User: The target is Snakin-2, from fabids: MQVNSNQAASYVPGNNIDCGGACHARCSLSSRPRLCKRACGSCCARCKCVPQGTSGNLDTCPCYATLTTRGGRRKCP
The starting antibody Fv, heavy then light, is: VH: QVQLKESGPGLVQPSQTLSLTCTVSGFSLTDDSVNWVRQATGRGLEWMGGVYGRGNSFYNSALKSRLTITRDTSKSQVFLKMHSLQSEDTATYYCARFDLGDDDDEPPEHAWGQGTTVTVSS VL: DIQMTQSPASLSASLGETVTIECRASEDIFDMLAWYQQKPGKSPQLLIYNADNLATGVPSRFSGSGSGTQYSLKINSLQSEDVASYFCQHLFPFAFTFGGGTKLELK

Predicted structure:
Amino acid sequence: MQVNSNQAASYVPGNNIDCGGACHARCSLSSRPRLCKRACGSCCARCKCVPQGTSGNLDTCPCYATLTTRGGRRKCP
Amino acid sequence: QVQLKESGPGLVQPSQTLSLTCTVSGFSLTDDSVNWVRQATGRGLEWMGGVYGRGNSFYNSALKSRLTITRDTSKSQVFLKMHSLQSEDTATYYCARFDLGDDDDEPPEHAWGQGTTVTVSS
Amino acid sequence: DIQMTQSPASLSASLGETVTIECRASEDIFDMLAWYQQKPGKSPQLLIYNADNLATGVPSRFSGSGSGTQYSLKINSLQSEDVASYFCQHLFPFAFTFGGGTKLELK
Repeated sequence: MQVNSNQAASYVPGNNIDCGGACHARCSLSSRPRLCKRACGSCCARCKCVPQGTSGNLDTCPCYATLTTRGGRRKCP
Repeated sequence: QVQLKESGPGLVQPSQTLSLTCTVSGFSLTDDSVNWVRQATGRGLEWMGGVYGRGNSFYNSALKSRLTITRDTSKSQVFLKMHSLQSEDTATYYCARFDLGDDDDEPPEHAWGQGTTVTVSS
Repeated sequence: DIQMTQSPASLSASLGETVTIECRASEDIFDMLAWYQQKPGKSPQLLIYNADNLATGVPSRFSGSGSGTQYSLKINSLQSEDVASYFCQHLFPFAFTFGGGTKLELK
């Protein structure tokens, strides 16, 4: 049995993050998965980090935790 | 209103370095990316690279060895420098803003310059 | 870089026909796909964003579909003003590469 390389990459923070795999994992329980994946992708591209799990763990990615939309709402799921 | 305008020489000789300027208005370079795209006559669009609001530049892997994209945020200008020009670099060069559209509440605001034609010939 | 493969490269069709243009990404782009129309001598114009959303002012005879790595642009009831070149582009960060384009002509 092989671990999906995209999911494995989501657990390796830093310069070589696989944003596609990480955001797929982060958004897997979202009620709005297309919106979640787009927002996550933008945030991952800017921060090079996505918190593990489907929610929480924002302290592991301070940049991700702080990005806001044009309207001031938290941008990153 | 968002506007982008390219400027630079129209004729360059082989092996020389191309230098182009994109002057923007209607948005801050610290908020959005600016990208360079070129199109040879009768051919498709080629994304060359861009600079994001945080100042990071990213390049098409095929061009990155000879391409540098920088900016001066205080002048609202983005620069393209590409060395070792050849005849296949003859193209119309555009600068463009590509809004990622990742906010559910706002449709994307893409904008393109009018383009500047660069001919590489002796 | 994510490669975008667009087909066909050229297409001839009659007024009133429905045409479809395909675009395939080498990796999942999570629906972050745009379609552009370009007429000779002009900058590209956005038609579709996020795979299936019409840009402002675009006629409803244009539609987009797809997900993952496979996407399509459909033009229903072809009009003479639809003669143009069409390009797909992915917007999944950071390389925003284009498909090779499709030149649409009337028969």
Where does it sit?

Advisor: It is modelled against a helical face and nearby loops, rich in arginine and lysine. Acidic heavy CDR3 residues meet target Arg70, Arg73 and Lys75, while the light loops reach Gly20, Arg34, Arg38, Gly41 and Ala45. All structures and binding outcomes here are computed, not measured. Numbering is sequential along each chain, and residues not marked heavy or light are the target's.

User: Is heavy D102W + light F30S likely to harm binding?

Advisor: Yes, likely very harmful. Heavy Asp102 hydrogen-bonds to Ser42 and pairs with Lys75, and light Phe30 rests on Gly20. The variant has no reliable pose, so losing that charge or that ring is only a plausible cause.

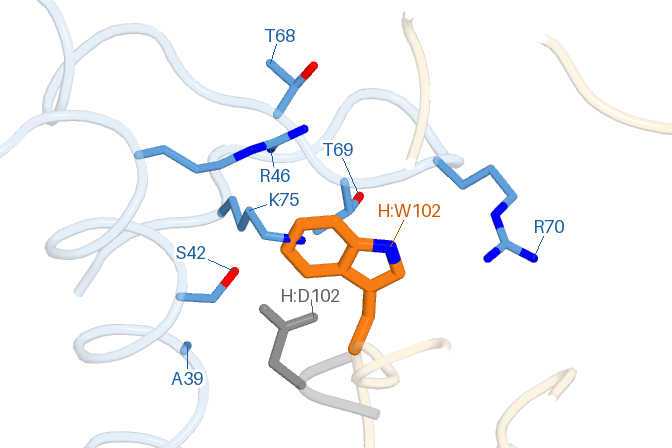
Heavy D102W overlaid on the earlier pose near Ser42 and Lys75, with the old side chain gray, the new orange and target residues blue. Throughout, dashed lines are the polar contacts of just the one model drawn; the discussion ignores those that don't recur across predictions.

User: Is predicted binding better after heavy D102E + heavy E109R?

Advisor: Better, yes, and this becomes the current lead. The longer heavy Glu102 keeps Ser42 and Lys75 and adds a salt bridge to Arg46. Heavy Arg109, previously out of contact, lies against Arg70 despite their like charges, while heavy Arg97 no longer sits close to it. Either edit could be responsible.

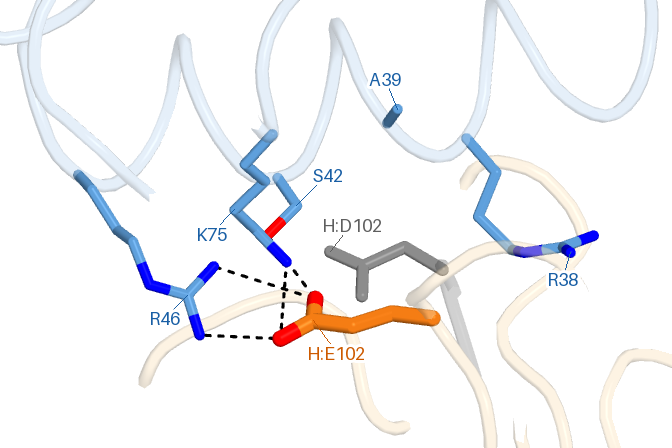
Heavy D102E beside Ser42, Arg46 and Lys75.

User: Up, down or flat: how does heavy D104E + heavy E106D + light P93F affect predicted binding?

Advisor: Sharply down. In the current lead, heavy Asp104 grazes Leu35 and Arg73, heavy Glu106 pairs with Arg70, and light Pro93 sits against Ser42 and Ala45. A shorter acid or a bulky ring might disrupt this fit, but no dependable pose emerges to show it.

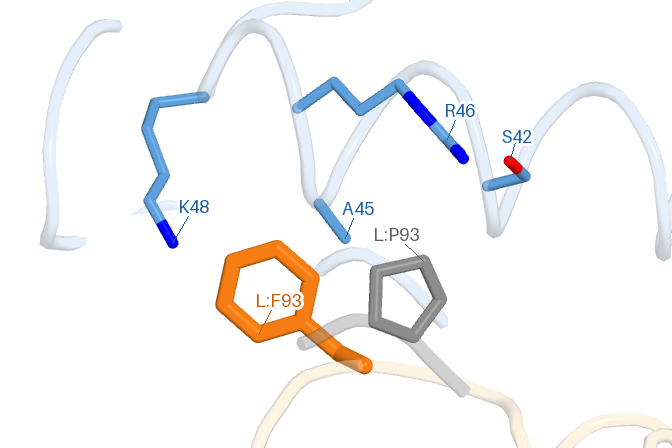
Light P93F overlaid on the earlier pose near Ser42, Ala45 and Arg46.

User: Does heavy G53R + heavy R54D + heavy D104S improve predicted affinity?

Advisor: Yes, and all three edits carry forward. Heavy Arg53 reaches the Thr68 backbone and Arg70, where glycine made no contact; heavy 54 stays clear of the target. Heavy Ser104 and Gly101 now make backbone hydrogen bonds to Arg38, and heavy Glu102 makes one to Ala39, suggesting a better-seated CDR3.

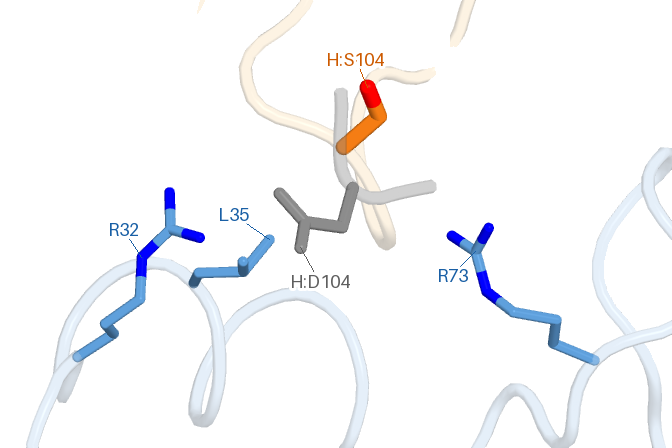
Heavy D104S near target Arg32, Leu35 and Arg73.

User: Evaluate heavy Y52E + light F92L: better, worse or equivalent?

Advisor: A better predicted binder, and now the current lead. Heavy 52 trades ring packing on Arg46 for a salt bridge, a natural match of charges. The smaller light Leu92 keeps Ala45 but leaves Gly41, while light Met32 gains Ser42 and light Pro93 gains Arg46.

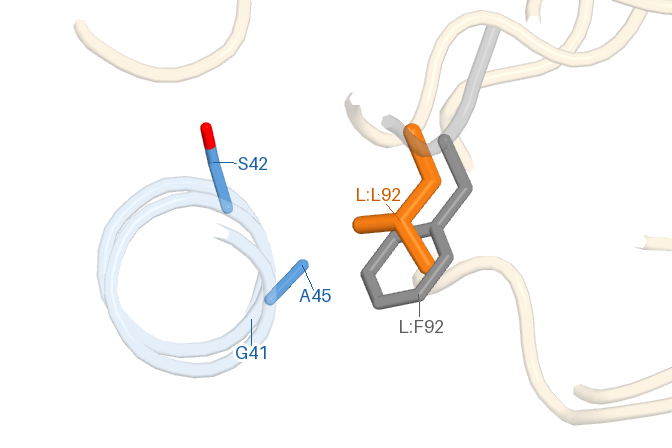
Light F92L beside Gly41, Ser42 and Ala45.

User: Does heavy D31S + heavy S104D bring stronger binding than the current lead?

Advisor: No, predicted binding is about the same, so neither edit is kept. Heavy 31 bonds to Arg70 through its backbone with either side chain. Heavy 104 swaps its Arg38 hydrogen bond for a salt bridge to target Arg32, and heavy Glu102 shifts toward Thr69 and Arg70. These exchanges may cancel.

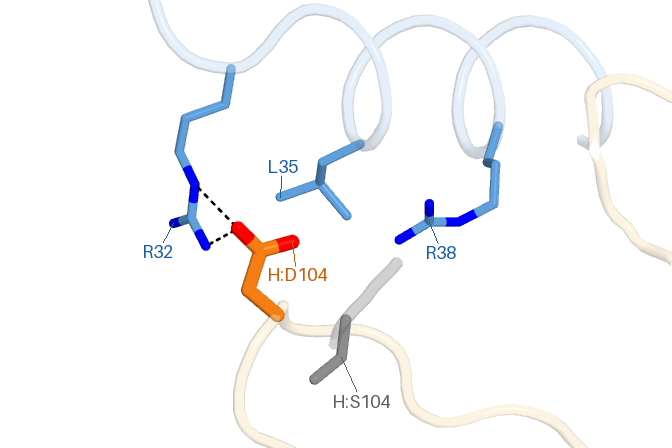
Heavy S104D near target Arg32, Leu35 and Arg38, with the old binder overlaid on the new pose.

User: Is heavy D103Q + light F30Y + light N50Q likely to be harmful?

Advisor: Yes, likely harmful. Heavy Gln103 keeps Thr69 but loses Lys75. Light Tyr30 hydrogen-bonds to the Gly20 backbone but leaves Cys19, and light Gln50 adds hydrogen bonds to Arg34 and Arg38. Perhaps these new bonds cannot repay the lost charge and packing.

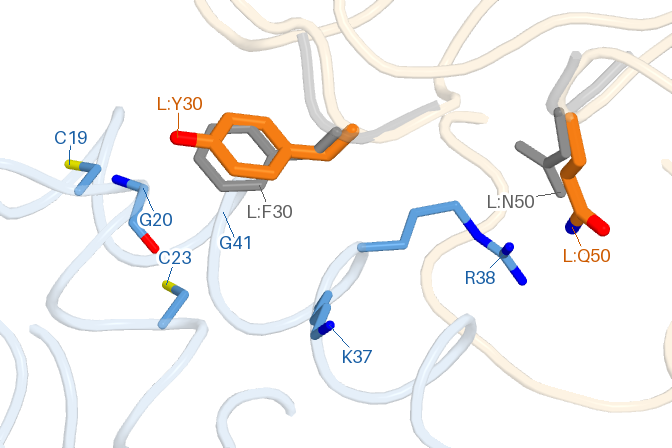
Light F30Y + light N50Q near Cys19, Gly20, Arg38 and Gly41.

User: Is modelled binding better after heavy R53Y + light L92R?

Advisor: No, it is far worse. Heavy Tyr53 loses arginine's hydrogen bonds to the Thr68 and Thr69 backbone, and heavy Arg109 stops packing against Arg70. Light Arg92 only brushes Cys19 and Ala45; a long, charged side chain probably suits leucine's nonpolar spot poorly.

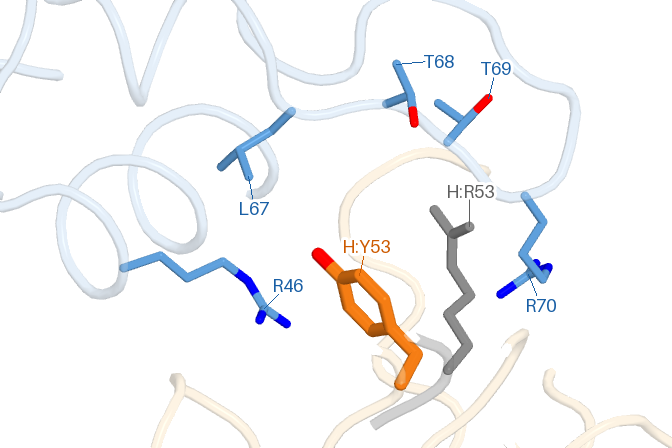
Heavy R53Y near Thr68, Thr69 and Arg70.

User: Up, down or flat for heavy D105F + light N50Y?

Advisor: Predicted binding is roughly flat, and the current lead stays. Heavy 105 gives up salt bridges to target Arg32 and Arg38 for packing on the former, while light Tyr50 lies on Arg38 as asparagine did. Heavy Glu102 and Asp103 also lose some packing. Rings can stack on arginine, which may compensate.

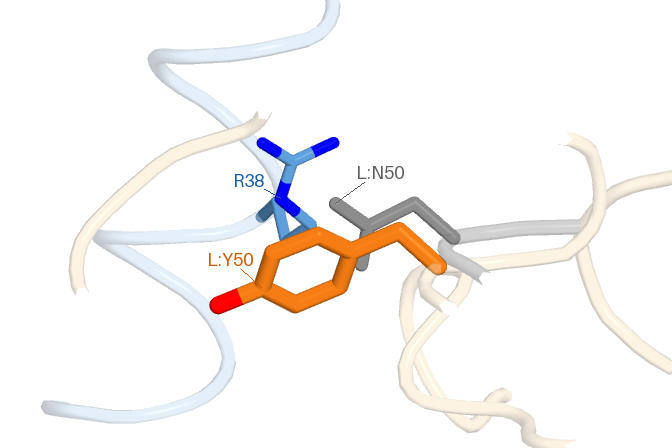
Light N50Y beside Arg38.

User: Would heavy R53N + light N50Q improve affinity?

Advisor: No, predicted affinity is about steady, so neither is adopted. Light Gln50 still lies against Arg38. Heavy Asn53 loses the bonds to Thr68 and Thr69, and heavy Arg109 loses its Arg70 packing, suggesting that those contacts are dispensable.

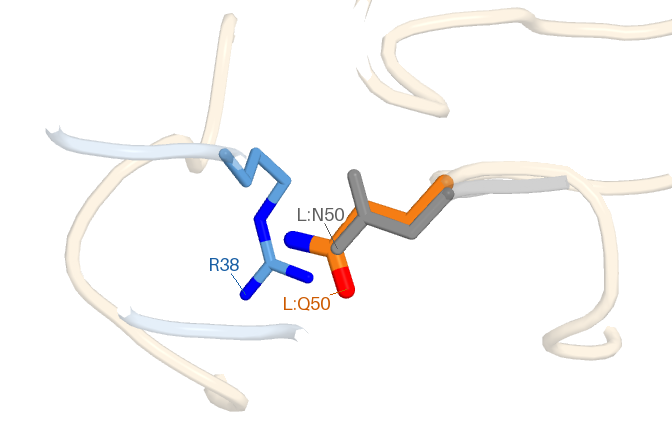
Light N50Q beside Arg38.

User: How do you rate heavy D31W + heavy G101Q + light L92H?

Advisor: A worse predicted binder. Heavy Trp31 replaces a backbone hydrogen bond to Arg70 with packing, while heavy Gln101 preserves the backbone bond to Arg38. Light His92 touches Gly41 instead of Ala45, and light Met32 loses Ser42. Poorer fit along this helix is one possible cause.

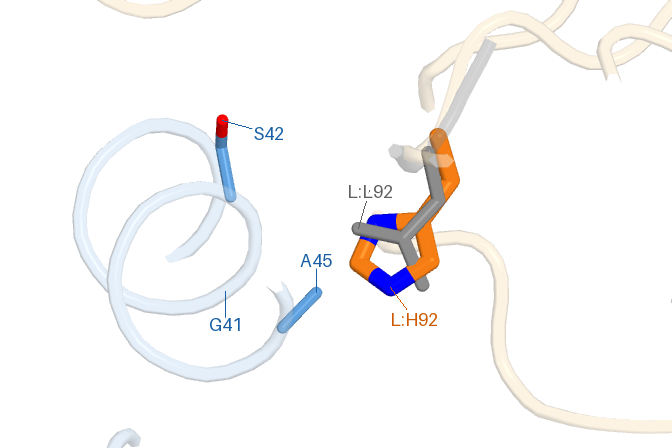
Light L92H near Gly41, Ser42 and Ala45.

User: Does heavy E102T + light F30W + light D52Y strengthen binding?

Advisor: No, predicted binding weakens greatly. Heavy Thr102 loses glutamate's Lys75 salt bridge and its contacts with Ala39 and Ser42. Light Tyr52 merely rests on Arg34, where aspartate paired with its charge. Light Trp30 extends to Cys23 and Lys37, but that apparently cannot offset losing two acids.

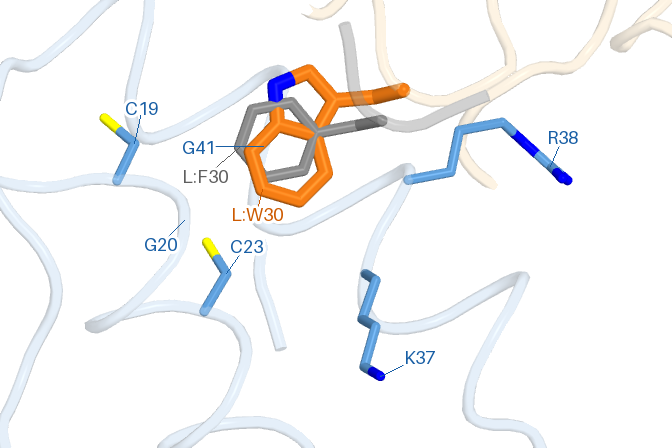
Light F30W near Cys19, Gly20, Cys23, Lys37 and Gly41.

User: Is heavy R53Y + light F30H likely to hurt?

Advisor: Yes, likely harmful. Heavy Tyr53 bonds to the Thr68 backbone here, but not to Thr69. Light His30 keeps Cys19 and Gly41 and loses Gly20. Since asparagine at heavy 53 appears tolerated, the smaller, more polar light-chain ring is a reasonable suspect, though tyrosine may also cost something.

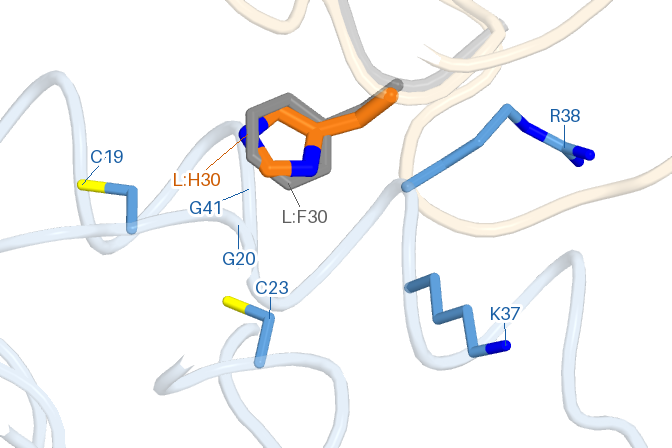
Light F30H near Cys19, Gly20 and Gly41.

User: Is predicted binding better after heavy G101P + light M32R?

Advisor: Better, yes; it becomes the current lead. Light Arg32 keeps methionine's packing on Arg38 and turns the Ser42 contact into a hydrogen bond. Heavy Pro101 loses the backbone bond to Arg38, but heavy Ser104 hydrogen-bonds there, and heavy Asp103 moves from Thr69 to Leu35 and pairs with target Arg32. Heavy Asp32 loses its Arg70 salt bridge. Proline may stiffen the loop usefully, though neither edit is tested alone.

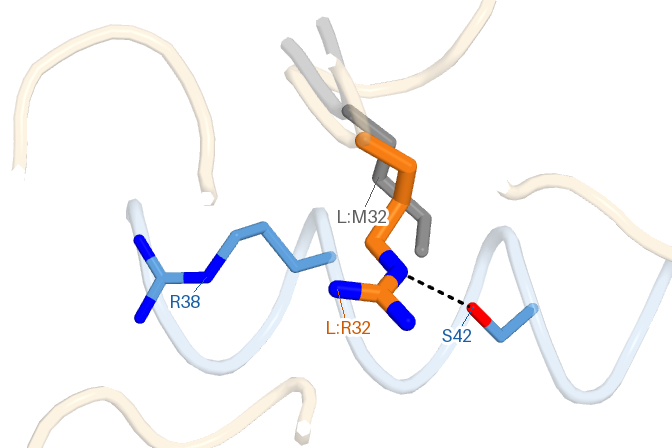
Light M32R beside Arg38 and Ser42.

User: Up, down or flat with heavy D105W + light D52N?

Advisor: Far down, by prediction. Heavy Trp105 loses the salt bridge to target Arg32 and finds no replacement. Light Asn52 loses the one to Arg34, and heavy Glu102 gives up contacts with Arg38, Ala39 and Ser42. Asparagine nearly matches aspartate's shape, so charge may matter at light 52, although the edits cannot be separated.

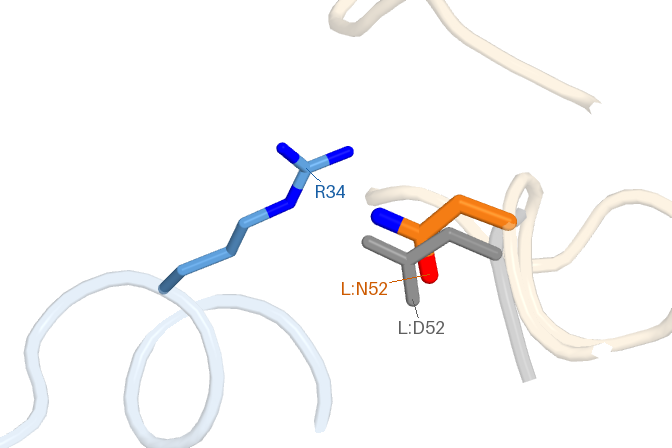
Light D52N beside Arg34.

User: Does light F30V + light D31W + light P93W improve affinity?

Advisor: No, predicted affinity drops steeply. Light Val30 retains only Lys37, leaving Cys19, Gly20 and Gly41. Light Trp31 replaces salt bridges to Arg34 and Lys37 with packing. Light Trp93 shifts from Ser42 to Ala45 and keeps Arg46, which light Phe94 loses. The added bulk seems a poor substitute for the lost ring and charge.

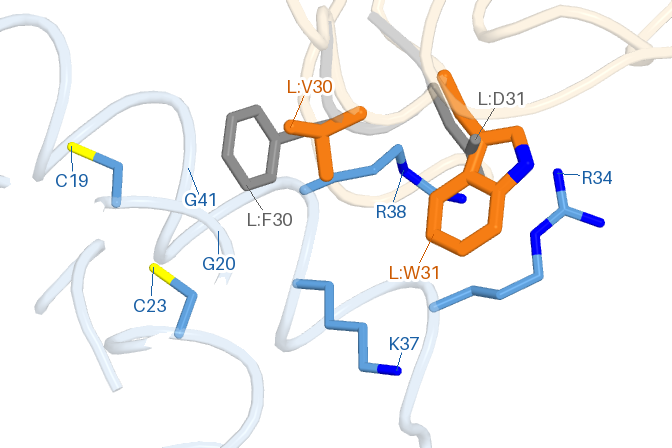
Light F30V + light D31W near Cys19, Gly20, Arg34, Lys37 and Gly41.

User: Which design is best overall?

Advisor: The current lead, which has a confidently modelled interface and is predicted to bind far better than the start. It carries heavy Y52E + G53R + R54D + G101P + D102E + D104S + E109R and light M32R + F92L.
Its sequence is: VH: QVQLKESGPGLVQPSQTLSLTCTVSGFSLTDDSVNWVRQATGRGLEWMGGVERDGNSFYNSALKSRLTITRDTSKSQVFLKMHSLQSEDTATYYCARFDLPEDSDEPPRHAWGQGTTVTVSS VL: DIQMTQSPASLSASLGETVTIECRASEDIFDRLAWYQQKPGKSPQLLIYNADNLATGVPSRFSGSGSGTQYSLKINSLQSEDVASYFCQHLLPFAFTFGGGTKLELK

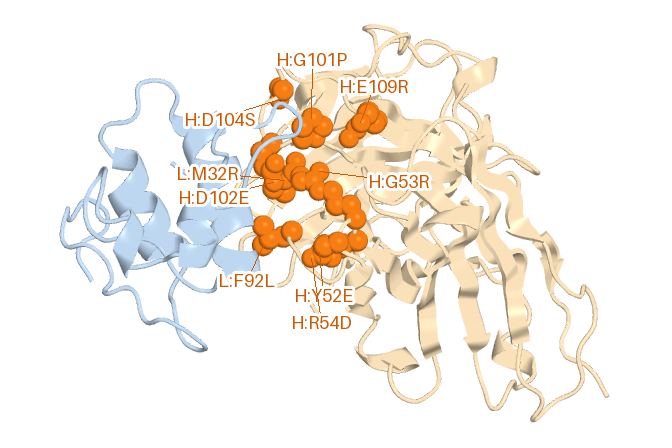
The final complex, with the target pale blue, the binder pale orange and side chains that differ from the start as orange spheres.

User: What does this target want from a binder?

Advisor: The predictions favor acids facing its basic residues: heavy Glu102 at Lys75, heavy Glu52 at Arg46, heavy Asp99 at Arg70, heavy Asp103 and Asp105 at target Arg32, light Asp31 at Arg34 and Lys37, and light Asp52 at Arg34. They also favor phenylalanine at light 30 over the glycine-rich patch, and compact nonpolar residues at light 92 and 93 against Ala45 and Ser42. Positive charge can fit too, as where light Arg32 hydrogen-bonds to Ser42. Heavy 53, heavy 104 and light 50 appear more forgiving.

The predictions argue against removing the acid at heavy 102, light 31 or light 52, replacing light Phe30, enlarging light Pro93, or putting arginine or histidine at light 92. Every variant combines edits, so these preferences for single positions remain inferences.